Side-chain swaps in a nanobody against a Sporomusaceae polymerase beta nucleotidyltransferase

Target sequence: MSKDYDLINKLKDFFATRPELLFVWLFGSVATGKTNRFSDVDIAIYISNQNLINDFDWYLELKLKLMDITKREVDLIVLNTASPLLKHVANMQKVVLLSHASLFEAEYSLAVIKEYNDVRYWTRKTRMRYLEV

Starting nanobody (VHH): QWQLVESGGGLVQAGGSLRLSCTASGFTFSINYMGWYRQTAGNEREWVALISNTGKIYYADSVKGRFTISRDNAKNTVYLQMNSLKPEDTAVYYCTARSPRPYGGYVNYWGQGTPVTVSS

Predicted structure:
């Protein structure tokens, strides 16, 4: 859809102004093309500046700016602290909006897959045990 | 079980005022921010005003100078004072709260909404 292409380009232009972000992924229904006008825009960021990772005011200001740009609700995920499942979903559905370090991003993507597979293996028995009580 | 309960909506003439309130109950974990979104017919929800857990306040450009958000920590309640109301402010207003997940990311909580109609 031409509007989705315009949205992606606006986001790429915006993220090019943000040097504190190492790479950024679009994911979810907008990235996969299964969107409607009520779908959230799902964005995953990897922060290079360690001091910002747990800075909720910075996070909120970024989220609000993205909502102004997209005119839609934005679900902004910080990959640095995200769960293995959430990282995996974002990784599998991603459209890359920004990458300042393509080799690191590629290695990170592989590490996310490995971490997810390890967690799935080790939690398989726990999921079965949950049904026993 | 958690609840977000809005009140204070209604019909008001342009130039008038309304005060919305939202009381949170049953939350046993931290909340990163609370605030208000609104939704007009046929449109996406848009943010209006938010207050973070550090007390920092944010307003959408369309409401700056007219709306004031505040929080009463003793009552676990956030308020939206809406002054100088315009017909464009007509919407269903939703209270929202956001808290962290145990393994990263966030959960958004929404109230049922309180309708506001501003007549010309």

The site on this nucleotidyltransferase comprised helical residues F56, D57, Y59, L60, E61, K63, L64, M67 and D68, plus loop residues R37, F38, S39, K71, R72 and E73. All structures and outcomes here came from prediction, and none was measured. Numbering runs sequentially along each chain, without an antibody scheme. Each variant was made from the best design so far, the incumbent, and compared with it.

1. T54H replaced a small polar residue in CDR2 with histidine. The starting nanobody had no reliable placement on the target, so T54 had no assignable contacts. The variant ranked lower. Its placement was also uncertain, leaving no structural explanation.

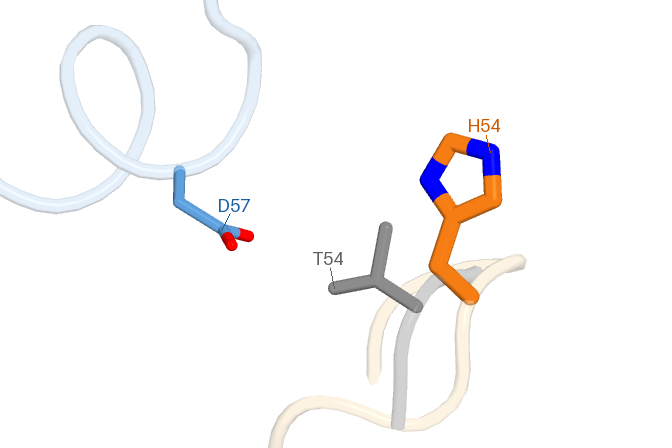
T54H near target D57, with the old side chain in gray, the new one in orange and the target in blue. The close-ups each come from a single predicted structure, whose polar contacts are dashed; the text counts only contacts that most of the models share.

2. N32L exchanged a CDR1 amide, likewise without known partners, for a hydrophobic side chain of similar size. The swap was computed to be unfavorable. No dependable binding mode emerged to show why.

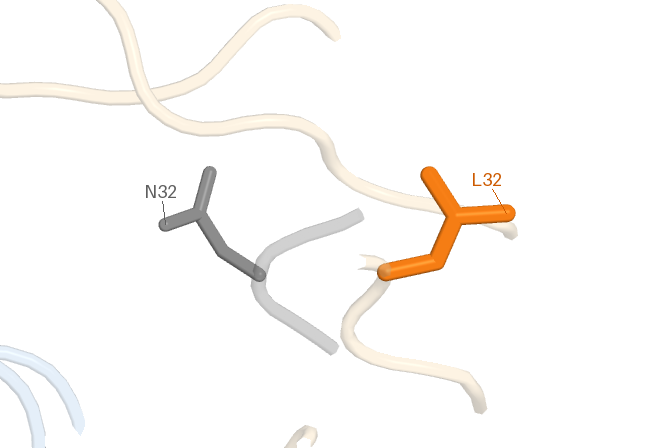
N32L, with the old binder laid onto the new pose and no target residue close enough to draw.

3. L50M+Y58R put a flexible methionine and a positive charge into CDR2, where neither original residue had defined contacts. The pair ranked lower than the start. The complex stayed unresolved, and the effects of the two swaps could not be separated.

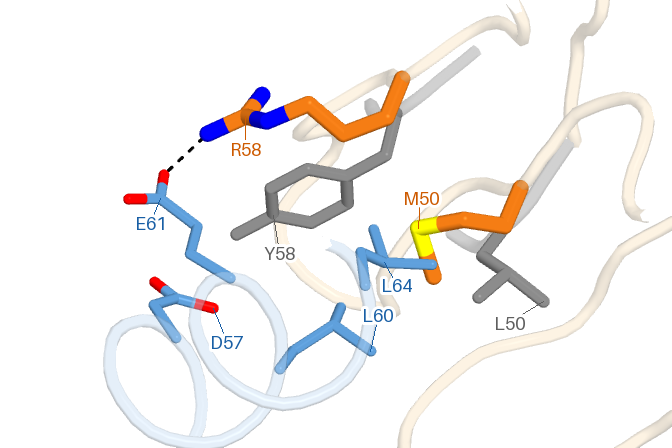
L50M+Y58R with target D57, L60, E61 and L64.

4. T54V kept the branched shape of the still unplaced CDR2 threonine but traded its hydroxyl for a methyl group. It ranked lower, so the start remained the incumbent. The pose was again unreliable, and no contacts explained the preference for threonine over valine or histidine.

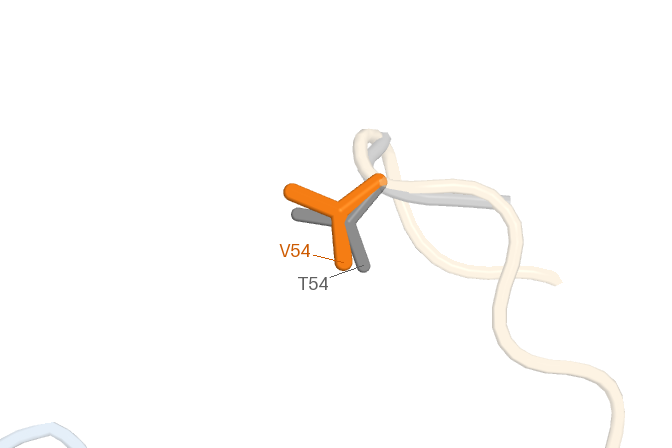
T54V, with the old binder superimposed on the new pose and no target residue in drawing range.

5. S52R replaced a short CDR2 serine, which had no established partners, with a long, positive side chain. This variant ranked far higher and became the incumbent. The nanobody now took a defined position, with its R52 lying against target F56 and L60 and forming a salt bridge to target D57. Arginine probably suited this spot because it could cover a hydrophobic patch while pairing with the acid beside it.

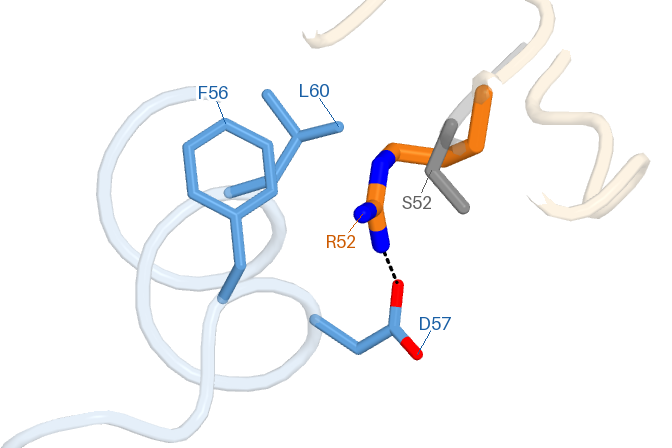
S52R with target F56, D57 and L60.

6. Y33V+Y58R changed two binder tyrosines. Y33 in CDR1 had rested on target F56 and L60, while Y58 in CDR2 had hydrogen-bonded to target D57 and lain across L60, E61 and L64. The combination was computed to be strongly unfavorable, and the defined pose disappeared. Loss of aromatic cover over the helix was a plausible cause, though neither swap could be blamed individually.

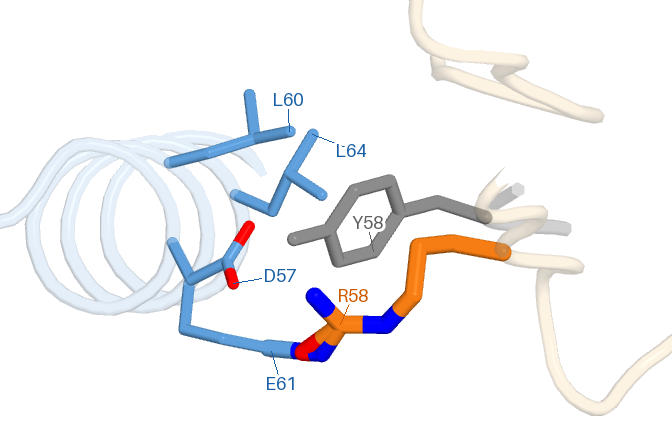
Y58R with target D57, L60, E61 and L64.

7. Y106I+N108L placed aliphatic side chains in CDR3. Binder Y106 had lacked a consistent partner, and N108 had only grazed target E73. The variant ranked far lower and could not be placed reliably. Such sparse contacts did not explain the drop, although a change in loop shape might have contributed.

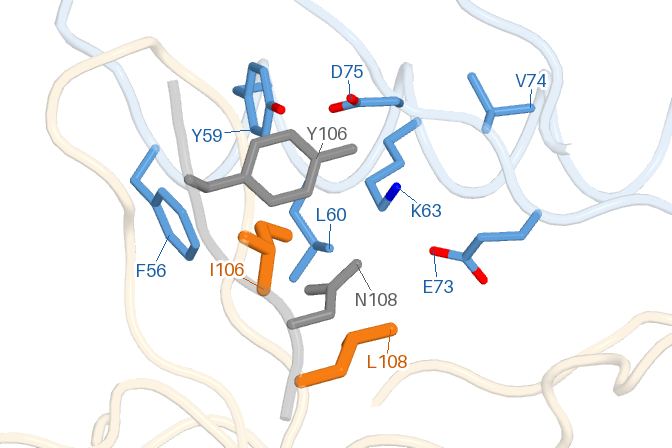
Y106I+N108L with target F56, Y59, L60, K63, E73, V74 and D75.

8. R98K kept the positive charge at a CDR3 position where arginine had packed against and hydrogen-bonded to target Y59, close to the similarly charged target K63. The swap was computed to be unfavorable. Lysine lost the hold on Y59 but stayed near K63, apparently retaining the repulsion without the compensation.

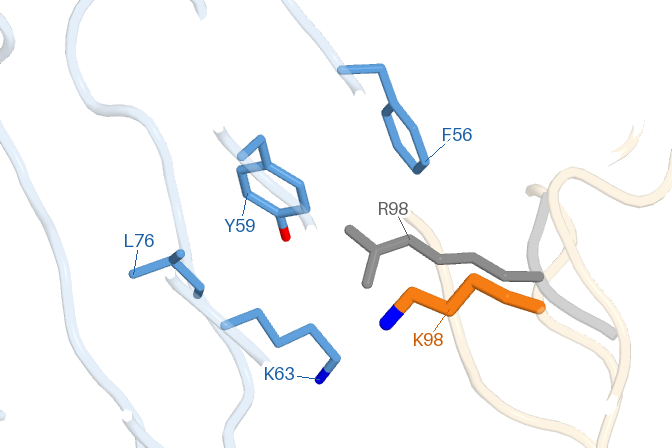
R98K with target F56, Y59, K63 and L76.

9. Y33F+K56H removed the hydroxyl from the CDR1 ring that sat on target F56 and L60, and replaced the CDR2 lysine that formed a salt bridge with target E61. Together they ranked far lower, and no trustworthy pose remained. Histidine, usually neutral, would have been a poor substitute in the salt bridge, but the missing hydroxyl could also have mattered.

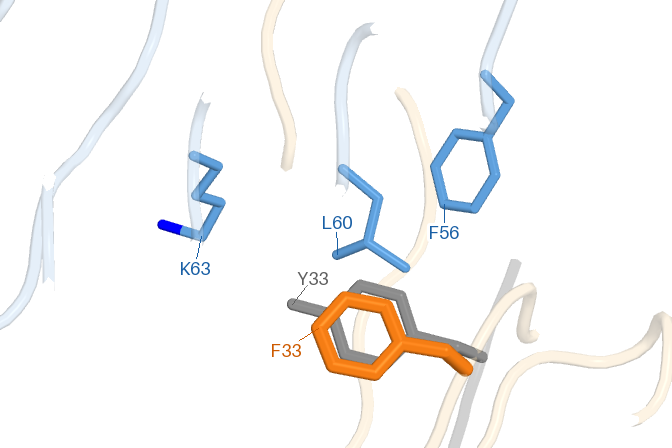
Y33F with target F56, L60 and K63.

10. R52E reversed the charge of the CDR2 residue that paired with target D57 and leaned on F56 and L60. The result was computed to be highly unfavorable, with no settled placement. Glutamate would have faced another acid in the incumbent's pose, probably turning attraction into repulsion.

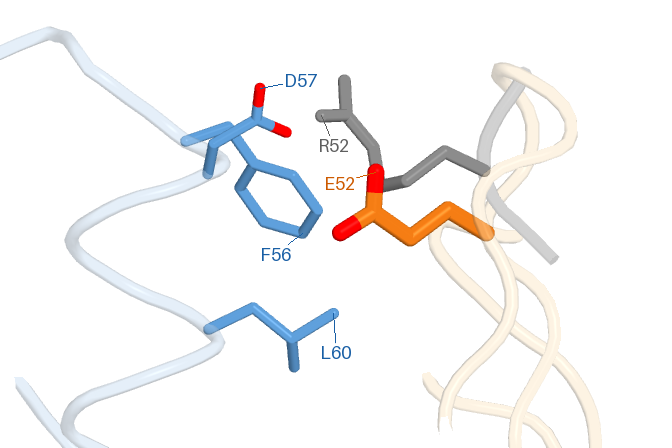
R52E with target F56, D57 and L60.

11. R52K put a different positive side chain where arginine had met target F56, D57 and L60. It ranked far lower, and the pose became uncertain. Charge alone was evidently insufficient, which suggested a need for the reach or hydrogen-bonding geometry of arginine's flat guanidinium group.

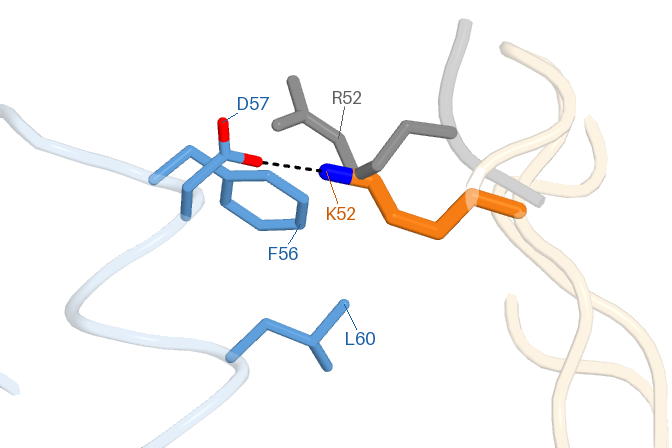
R52K with target F56, D57 and L60.

12. Y103S removed a CDR3 ring that had made no persistent target contact. The ranking was essentially unchanged, and the incumbent was kept. Serine found no partner either. Elsewhere, binder N32 came off target F56, and binder R98 no longer sat near target K63. Those changes may have offset each other, or both may have been minor.

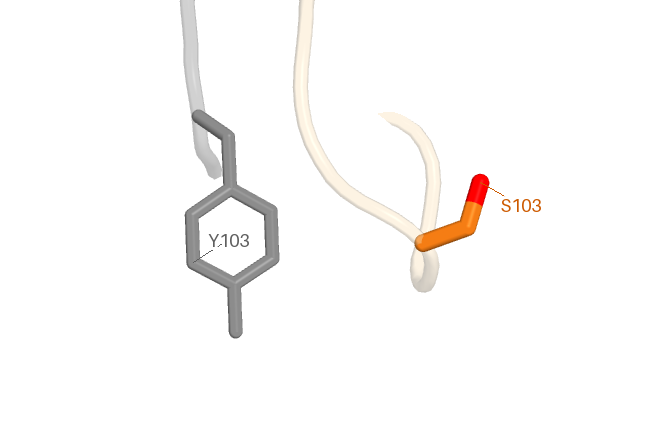
Y103S, with the old binder overlaid on the new pose and no target residue near enough to show.

13. R52I substituted a branched hydrocarbon for the CDR2 arginine that covered target F56 and L60 and bridged to D57. This was computed to be strongly unfavorable, and the nanobody had no clear position. Together with serine, glutamate and lysine, isoleucine suggested that this spot needed arginine's combination of shape and charge.

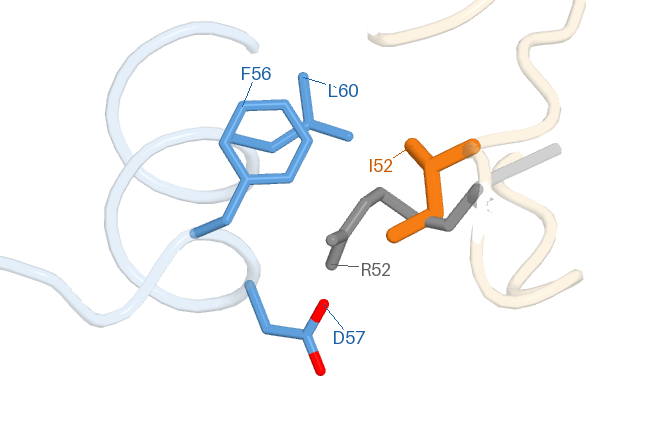
R52I with target F56, D57 and L60.

14. F29L shrank a hydrophobic CDR1 residue that had no lasting contact with the target. The variant ranked higher and became the incumbent, carrying S52R with it. Leucine did not engage the target either, but binder R98 gained packing against target F56. The benefit was presumably indirect, perhaps through how the loops settled.

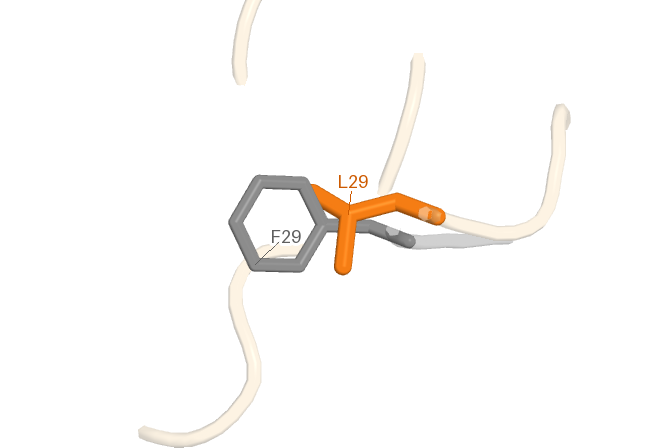
F29L, with no target residue close enough to draw.

15. R98N+S99V changed neighboring CDR3 residues. R98 had touched target F56 and Y59, hydrogen-bonded to Y59 and sat near K63, whereas binder S99 had no regular partner. The pair was computed to be favorable and was carried forward. N98 only brushed target F56, and V99 made no stable contact. However, binder Y106 gave up a hydrogen bond to target D75 and settled against F56 and Y59, while binder Y58 gained a hydrogen bond to target E61. Relief of charge repulsion and new aromatic packing were plausible reasons, but neither swap was tested alone.

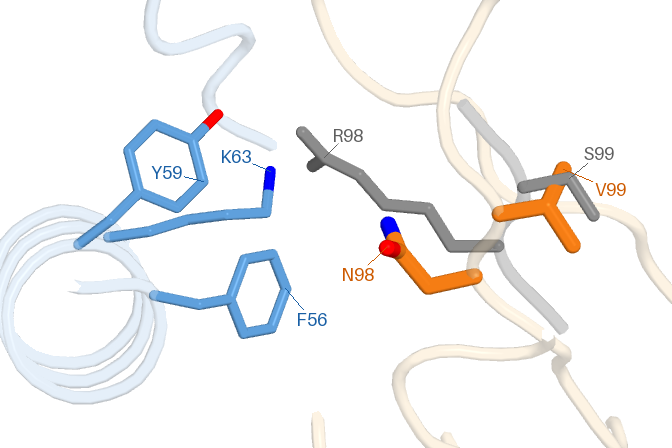
R98N+S99V with target F56, Y59 and K63.

16. Y58N put a small amide in place of the CDR2 tyrosine that hydrogen-bonded to target D57 and E61 and covered L60, E61 and L64. It ranked lower, and the incumbent stood. Asparagine kept the bond to E61 and the contact with L64 but lost the rest. Binder R52 gained a salt bridge to target E61 while leaving target F56, and binder E44 came away from target R72. The new ion pair apparently could not make up for the reduced coverage.

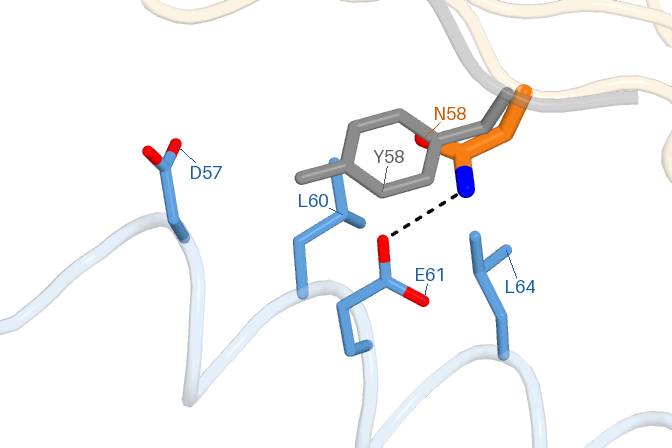
Y58N with target D57, L60, E61 and L64.

The best design overall was variant 15, carrying F29L+S52R+R98N+S99V. It ranked far higher than the start, and its interface was predicted with moderate confidence.

Final nanobody: QWQLVESGGGLVQAGGSLRLSCTASGFTLSINYMGWYRQTAGNEREWVALIRNTGKIYYADSVKGRFTISRDNAKNTVYLQMNSLKPEDTAVYYCTANVPRPYGGYVNYWGQGTPVTVSS

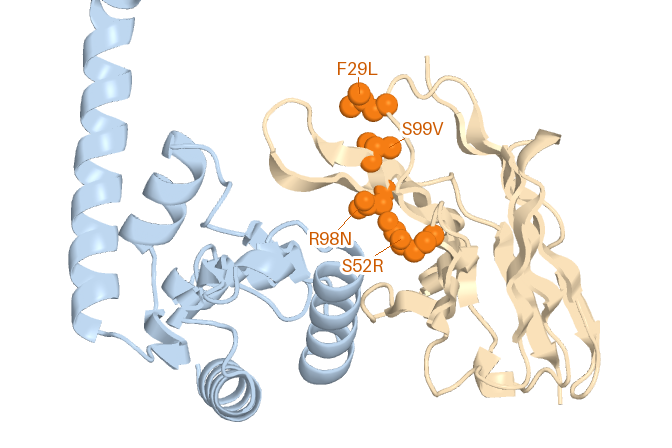
The whole final complex, with the target in pale blue, the binder in pale orange and side chains that differ from the start as orange spheres.

The predictions favored a binder that covered the target's hydrophobic helical face and paired with the acids along it. The clearest preference was arginine at binder position 52, serving target F56, D57 and L60 together. Tyrosine at binder position 58 similarly combined packing with hydrogen bonds. Binder N32, Y33 and Y106 gathered around target F56, binder L50 met target L60 and L64, and binder K56 supplied a positive partner for target E61. Leucine at binder position 29 and the N98/V99 pair were also favored, probably indirectly.

The framework extended the modelled interface, although these positions were never varied. Binder Y37 and W47 covered target M67, with W47 also touching target L64 and hydrogen-bonding to D68. The backbone of binder G42 bonded to target R37, and binder E44 engaged target F38 and R72.

The predictions argued against serine, glutamate, lysine or isoleucine at binder position 52, a small amide at 58, and lysine at 98 beside target K63. They also disfavored every paired swap that altered binder Y33 or Y106, so keeping those tyrosines, along with binder K56 and N108, was the cautious choice.